# Substitutions in a minibinder against a transketolase C-terminal domain-containing protein

The target was a transketolase C-terminal domain-containing protein from Pseudomonadota.

Target sequence: MDVLSNRYANWPGEYDYKFELGKAKLLRNGKDVLVIASGFMTMRALEVADQLRADNVDVAVLHVPTIKPLDDATILAQVKRLDRVVVVAENHSVIGGLGEATASLLLRAGVAPTFRQIALPDAFLDAGALPTLHDRYGISTDAMARRIRSWL

Starting binder sequence: GEEEEGKKFNLFISSKNIPEFAKISEKVLELIKEKIKEYLNGKIDLEELVKKLIKILKDNYDPKDKKYKFIPFYEYDEDEDEVSLFIYVEKV

The predicted pose of the binder on its target:
């Protein structure tokens, strides 16, 4: 898995990223697209945000650390803040997935943005190299960027 | 990732297009593993672990604090009682 590689930071003052259990964290702001992501797909979303910035597409990335519990308030606040395409990006979930949980939350709250999902299906996964499988299902960095661009 | 009795922990460090980080040295990996053990033994919490891991990485790969920004985030899987720590590295 190529995204699992090695690296590093210093805050020359206070440590400014706090881990609050269960709370979603906005890692990048952006006016055009809101990507709500978990796990490895958050890494992909950050790469996509960097890539699309060169094309003047500003991608926000909201990292969701838990599905149980889901941070309803933070997700709703981000979705309501701007009229953006909302994309949920997840790398297969054994518990029904972030996309379903988010869609349910938005529907119950009466919020209906343009809503798209990028996820592995529940079906049997093909054998092969992980990047090739991810590209086939549209979850590699380049595939995600193409899909997001196509929805604007 | 490293598993200790009774608690699961994974570390993922990623960058895009940063060739000098293609491979972390064995020395740095040993320092990282030592701090993960301190976390798993309850000697430090997750926030302190993140601070210490980032310091180790910066001291070895960006000692002048001019090249990189590190973005840490975590994921917790309640069913597996498993923490995954992610550190995304980007150029300044």
């Amino acid at each position: 898995m190529d995204v699992l590689s090695n690296r590093y930071a210093n805050w020359p003052g206070e440590y400014d990223y706090k881990f609050e259990l269960g709370k979603a964290k906005l890692l990048r702001n952006g006016k055009d697209v809101l990507v709500i992501a978990s796990g490895f797909m958050t890494m992909r979303a950050l790469e996509v945000a960097d890539q699309l910035r060169a094309d003047n597409v500003d991608v926000a990335v909201l990292h969701v650390p838990t599905i149980k519990p889901l941070d309803d308030a933070t997700i709703l606040a981000q979705v309501k803040r701007l009229d953006r395409v909302v994309v949920v990006a997840e790398n297969h979930s054994v518990i029904g997935g972030l996309g379903e949980a988010t869609a349910s939350l938005l529907l119950r709250a009466g919020v209906a943005p343009t809503f798209r999902q990028i996820a592995l299906p529940d079906a049997f996964l093909d054998a092969g190299a992980l990047p090739t499988l991810h590209d086939r299902y549209g979850i590699s960095t380049d595939a995600m960027a193409r899909r997001i661009r196509s929805w604007l | 990732g490293e598993e200790e009795e009774g608690k699961k922990f994974n570390l993922f460090i990623s960058s895009k297009n940063i060739p000098e980080f293609a491979k972390i040295s064995e020395k740095v990996l040993e320092l990282i593993k030592e701090k993960i053990k301190e976390y798993l033994n309850g000697k430090i919490d997750l926030e302190e672990l993140v601070k210490k891991l980032i310091k180790i990485l910066k001291d070895n790969y960006d000692p002048k604090d001019k090249k990189y920004k590190f973005i840490p985030f975590y994921e917790y899987d309640e069913d597996e009682d498993e923490v995954s720590l992610f550190i995304y590295v980007e150029k300044v």

All structures and outcomes here came from prediction, and none was measured.

## Ile13→Asn/Phe70→Glu

In the starting binder, which served as the template, Ile13 on strand 2 grazed target Met43, and Phe70 in a loop grazed target Asn10. The substitutions were predicted to be neutral for affinity and were not kept. The pose shifted, but Asn13 still only brushed target Met43, and Glu70 target Arg7 and Tyr8. Both positions were probably too peripheral for their polarity to matter much.

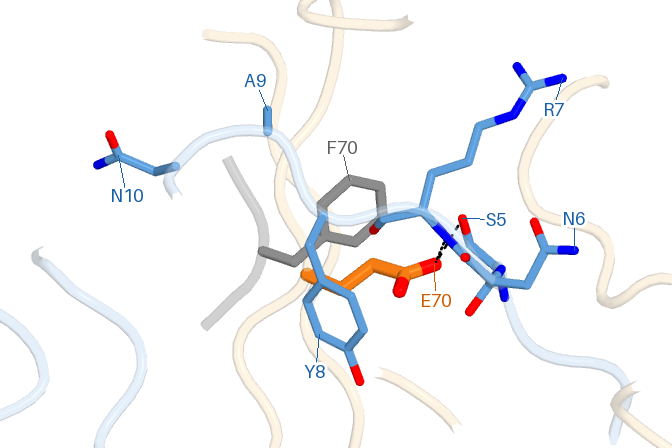
Phe70→Glu with target Arg7, Tyr8 and Asn10; the old side chain is gray, the new one orange and the target's residues blue. Here and below, any dashes link polar atoms that lie close in one sampled model; a bond that most other predictions lack is treated as absent in the text.

## Glu75→Tyr/Glu90→Asp

Binder Glu75, on strand 3, hydrogen-bonded to the backbone of target Gly39, while loop residue Glu90 formed a salt bridge with target Arg28, near target Asp50. According to the prediction, this variant bound worse than the template. It could not be placed reliably, but I suspected that a bulky phenol was a poor stand-in for the carboxylate at 75.

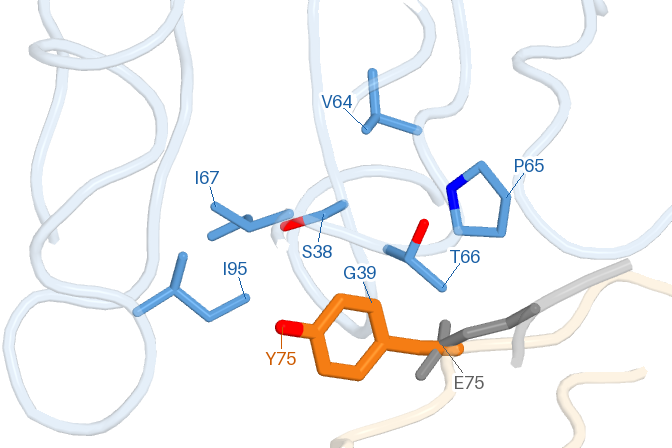
Glu75→Tyr with target Ser38, Gly39 and Pro65.

## Phe21→Asp/Leu46→Met

The binder's loop residue Phe21 had no consistent partner, and its Leu46, on helix 2, rested against target Phe19. In a word, the predicted effect was neutral, so the template stayed. Met46 kept that contact, as one might expect of another flexible hydrophobe. A shifted pose paired binder Lys16 with target Glu47 and set binder Glu75 against target Pro65, without evident benefit.

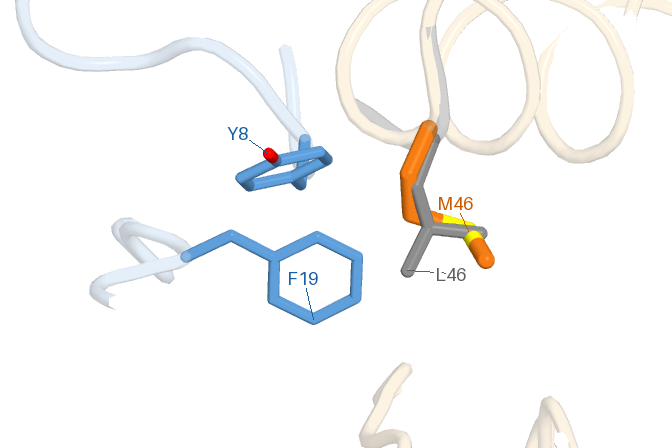
Leu46→Met with target Tyr8 and Phe19, the old binder laid onto the new pose.

## Ser14→Gly/Phe73→Leu

Ser14, in a binder loop, touched target Met43. Phe73, on strand 3, sat among target Leu27, Thr42, Met43, Leu46 and His63. Introduced into this binder, the pair was a setback for predicted binding. No trustworthy pose emerged. Leucine may have underfilled that largely nonpolar pocket, though glycine could also have loosened the loop.

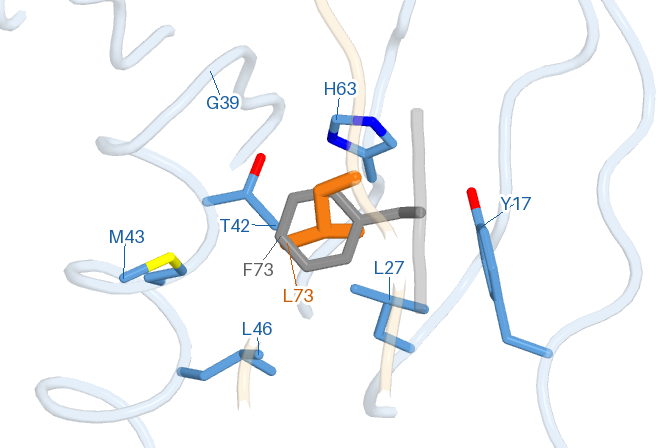
Phe73→Leu with target Leu27, Thr42, Met43, Leu46 and His63.

## Lys58→Ser/Phe73→Thr/Glu78→Ile

Binder Phe73 filled the pocket, whereas Lys58 on helix 2 and Glu78 in a loop only skimmed target Asn10 and Lys68, respectively. These substitutions reduced the computed affinity and left the binder's placement uncertain. My suspicion fell on threonine, which is far too short to span the surface the ring had covered.

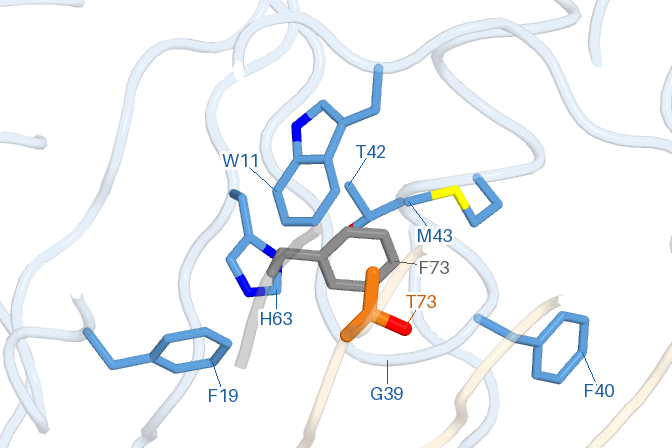
Phe73→Thr with target Thr42, Met43 and His63.

## Phe73→Ser/Glu75→Asp

Both substitutions lay on binder strand 3, where Phe73 occupied the pocket and Glu75 reached the backbone of target Gly39. The variant was predicted to bind less well than the template, and gave no dependable pose. Serine would leave the pocket mostly empty and aspartate might fall short of the backbone, so either could have contributed.

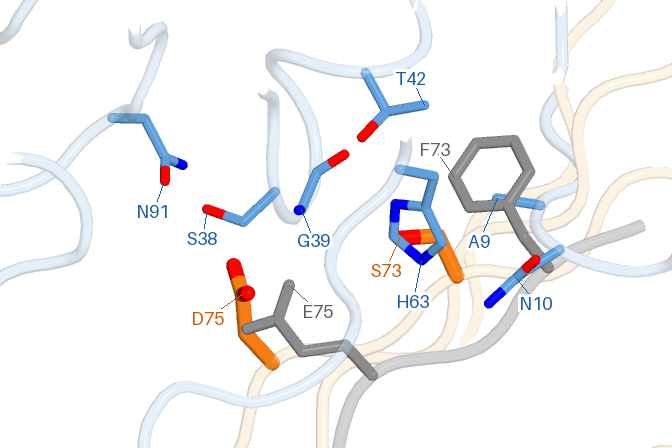
Phe73→Ser/Glu75→Asp with target Gly39, Thr42 and His63.

## Ser14→Pro/Phe70→Tyr/Phe73→Ile

In the template, Ser14 and the pocket residue Phe73 both met target Met43, and Phe70 just reached target Asn10. My one-word summary of the prediction would be worse. The contacts were unresolved. Isoleucine preserved hydrophobicity at 73 but not the flat shape, which hinted that shape mattered, although proline might also have distorted its loop.

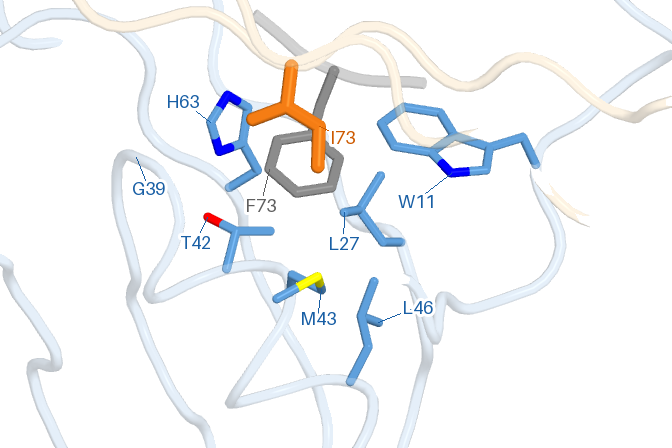
Phe73→Ile with target Leu27, Met43, Leu46 and His63.

## Leu31→Glu/Leu46→Ile/Phe73→Leu

Binder Leu31, on helix 1, made no lasting target contact, while binder Leu46 leaned on target Phe19 and binder Phe73 lay in the pocket. Together these changes set modelled binding back, with no reliable complex. Leucine at 73 had now fared poorly in different company, pointing toward the missing ring without clearing the other substitutions.

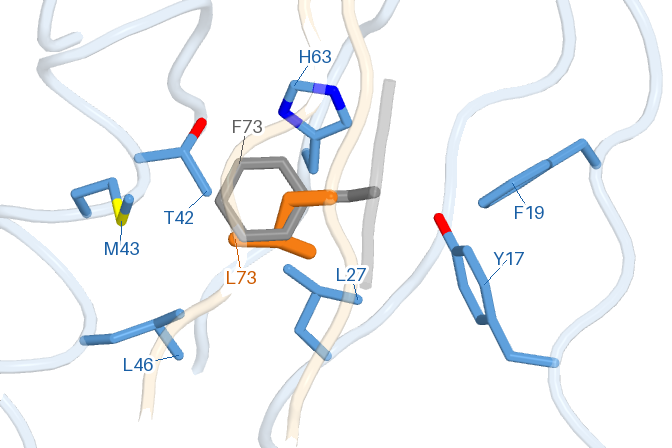
Phe73→Leu with target Leu27, Met43 and His63, the variant laid onto the template's pose.

## Glu78→Asp/Phe86→Gln

Binder Glu78 lightly touched target Lys68, and Phe86, on strand 4, covered target Gly39, Phe40 and Met43. The substitutions lowered predicted affinity, and the pose became doubtful even with binder Phe73 intact. Since the change at 78 was conservative and peripheral, the likelier cause was a polar amide facing a hydrophobic patch.

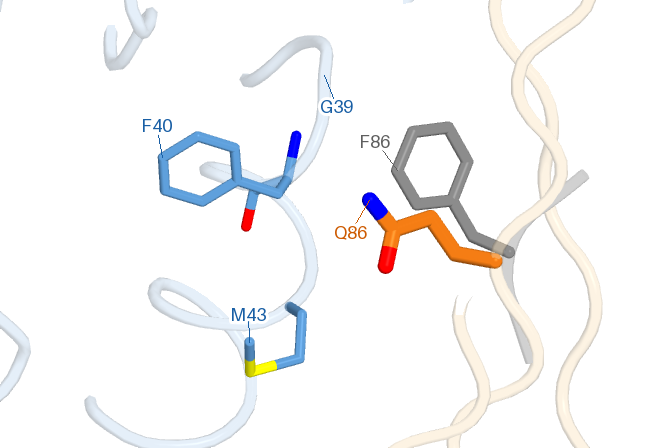
Phe86→Gln with target Gly39, Phe40 and Met43.

## Ile13→Tyr/Ile24→Tyr/Phe86→Glu

Binder Ile13 grazed target Met43, part of the patch under binder Phe86, while the binder's loop residue Ile24 had no regular partner. As modelled, the variant bound worse than the template and found no convincing position. Burying a charge on that patch would be costly, though the larger tyrosines might also have strained the fold.

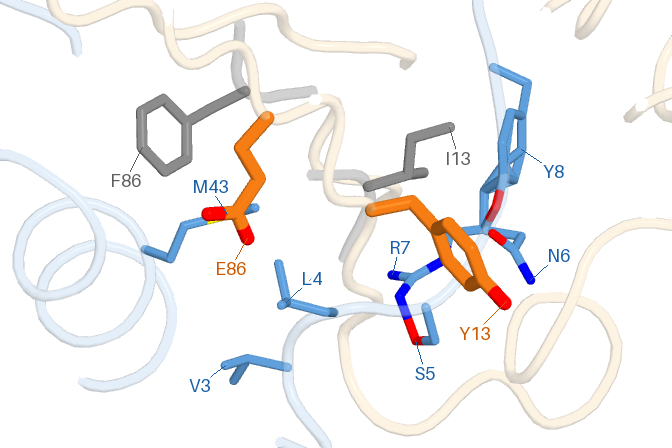
Ile13→Tyr/Phe86→Glu with target Tyr8 and Met43, the variant laid onto the template's pose.

## Phe21→Trp/Phe73→His/Glu78→Phe

Of these binder residues, only Phe73 was closely engaged, in the pocket beside target Met43 and His63. Put in one word, the computed result was worse. There was no credible pose to inspect. Histidine is flat and aromatic but smaller and more polar, suggesting that the pocket needed hydrophobic bulk as well as a ring.

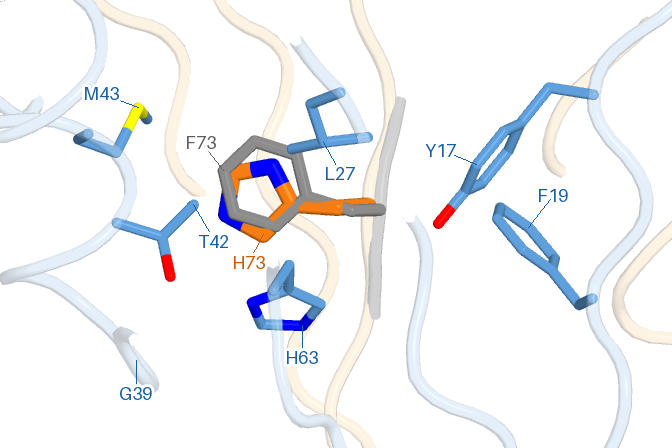
Phe73→His with target Leu27, Thr42, Met43 and His63, the variant laid onto the template's pose.

## Pro72→Lys/Phe73→Gln/Tyr88→Phe

Next to binder Phe73 in its pocket, Pro72 lay against target Trp11, Tyr17 and Phe19. Binder Tyr88, on strand 4, contacted target Met43, Leu46 and Glu47 and hydrogen-bonded to target Asp50. In this binder, the combination was a predicted setback, and its placement was unreliable. It made two nonpolar contact residues polar and removed a bonding hydroxyl, so I could not apportion the blame.

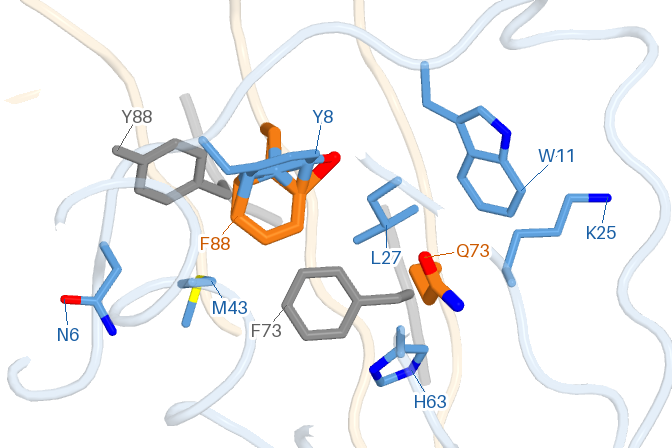
Phe73→Gln/Tyr88→Phe with target Trp11, Leu27, Met43 and His63.

## Ile71→Val/Tyr74→Gly

On binder strand 3, Ile71 contacted target Leu27. Binder Tyr74 lay against target Phe19 and Pro65, hydrogen-bonded to the backbone of target Glu20, and used its own backbone to bond to target His63. The substitutions enhanced predicted affinity, and this variant became the template.

Gly74 kept only the backbone bond, and Val71 scarcely reached target Leu27. The pose shifted, bringing binder Lys16 against target Asp50 and Gln51 and binder Glu75 against target His63, while binder Tyr76 lost its backbone bond to target Pro65. The contacts did not readily explain the gain; perhaps shedding bulk let the binder settle better.

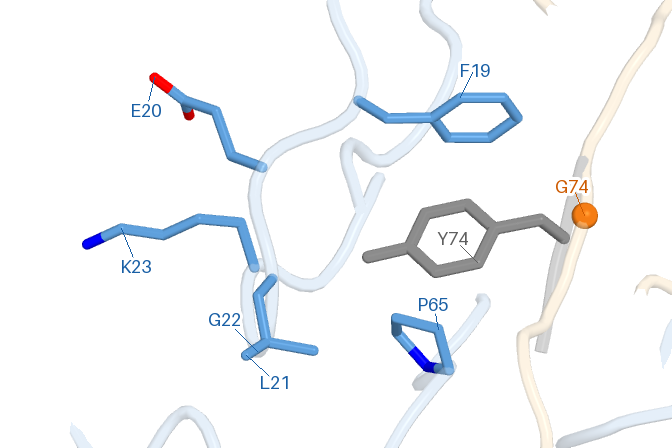
Tyr74→Gly with target Phe19, Glu20 and Pro65.

## Lys16→Tyr/Lys69→Phe

Both lysines were in binder loops, Lys16 lying along target Glu47, Asp50 and Gln51, and Lys69 lacking a stable partner. According to the prediction, the variant bound far better than the template, which it replaced. The pose moved again, with Tyr16 covering the same helical residues and Phe69 meeting target Pro12. A broad, rigid ring with a polar tip may have suited that helix better than a mobile lysine, but the two substitutions were not tested separately.

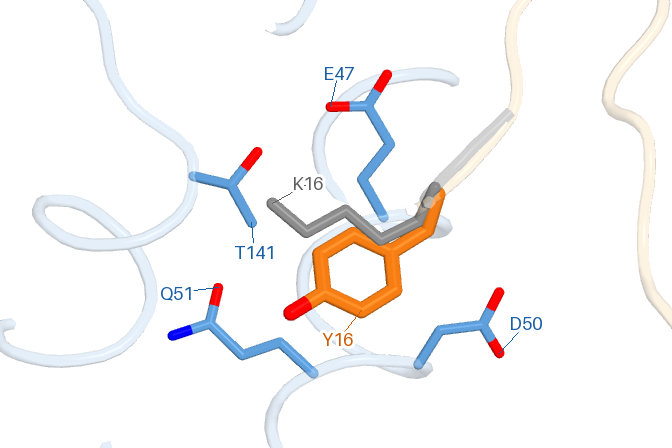
Lys16→Tyr with target Glu47, Asp50, Gln51 and Thr141, the old binder laid onto the new pose.

## Gly74→Tyr/Glu90→Lys

Binder Gly74 offered only its backbone bond to target His63, and binder Glu90 still paired with target Arg28, near the like charge of target Asp50. If I had to sum up the prediction in a word, it would be worse, and the variant was dropped.

Tyr74 regained target Phe19, and binder Val71 closed on target Leu27. Lys90 touched target Trp11 and formed a salt bridge with target Asp50, but came near target Arg7, Arg28 and Arg53. Repulsion from those arginines, renewed bulk at 74, or both could have outweighed the added contacts.

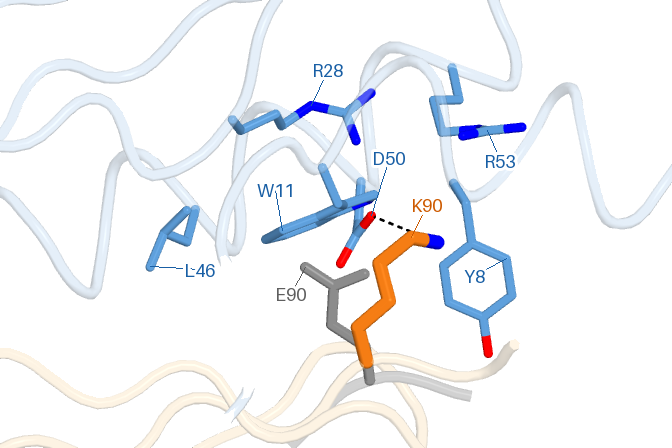
Glu90→Lys with target Trp11, Arg28, Asp50 and Arg53.

## Phe69→Lys/Glu90→Pro/Lys91→Arg

In the template's loops, Phe69 touched target Pro12, Glu90 bridged to target Arg28, and Lys91 had no persistent contact. Introduced together, the substitutions improved predicted binding and were kept.

The restored Lys69 lay against target Trp11 and Glu14, and Pro90 met the same tryptophan. Arg91 rested on target Asp50 and made backbone-mediated hydrogen bonds with it and target Arg53. Binder Asn17 also bonded to target Asp50 and binder Tyr88 reached target Trp11, while binder Tyr16 left target Asp50 and Gln51. An uncharged residue at 90 plausibly suited this patch of mixed charge and eased the approach to the aspartate. Phe69 was dispensable, at least in this combination.

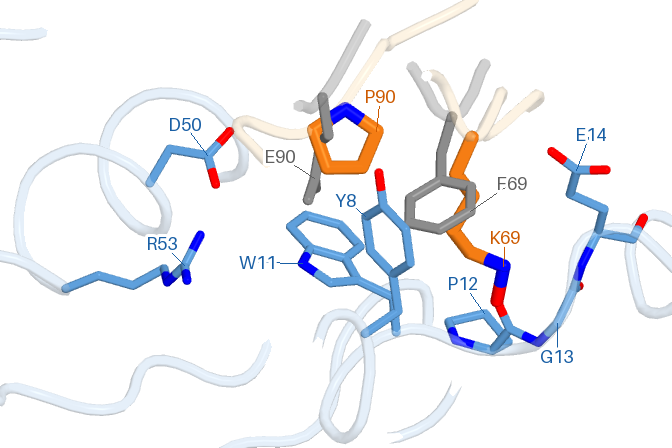
Phe69→Lys/Glu90→Pro with target Trp11, Pro12, Glu14 and Asp50.

## What the predictions favored

The best design carried Lys16→Tyr/Ile71→Val/Tyr74→Gly/Glu90→Pro/Lys91→Arg. It had a confidently modelled interface and was predicted to bind far better than the starting binder.

Final sequence: GEEEEGKKFNLFISSYNIPEFAKISEKVLELIKEKIKEYLNGKIDLEELVKKLIKILKDNYDPKDKKYKFVPFGEYDEDEDEVSLFIYVPRV

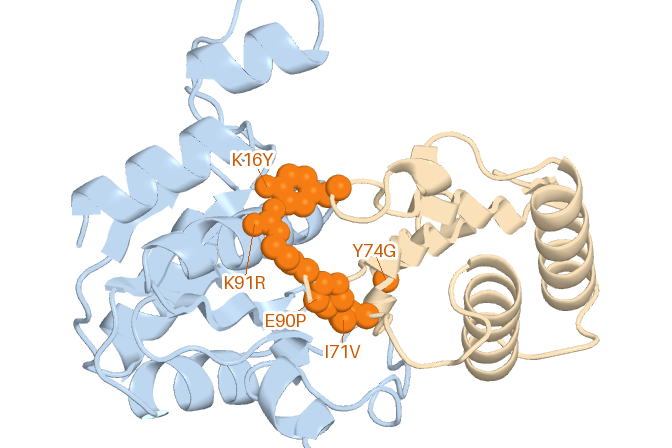
The whole final complex, with the target pale blue, the binder pale orange and side chains that differ from the start as orange spheres.

The predictions favored hydrophobic rings at the heart of the interface: binder Phe73 among target Leu27, Thr42, Met43, Leu46 and His63, and binder Phe86 over target Gly39, Phe40 and Met43. Every variant replacing either fared worse, although neither was changed alone. Around them, the best design kept nonpolar Leu46 and Val50 against target Phe19, Glu75 bonded to the target Gly39 backbone, and Tyr88 bonded to target Asp50.

The predicted gains came in groups: smaller binder residues at 71 and 74, with the backbone bond to target His63 preserved; tyrosine at 16 against target Glu47, initially alongside Phe69; and proline at 90 with arginine at 91 and the restored Lys69, engaging target Trp11 and Asp50. With the same caution about combined substitutions, the predictions argued against aliphatic or polar residues at 73, polar or charged ones at 86, replacing Glu75, returning bulk to 74, and placing a positive charge at 90 among the target's arginines.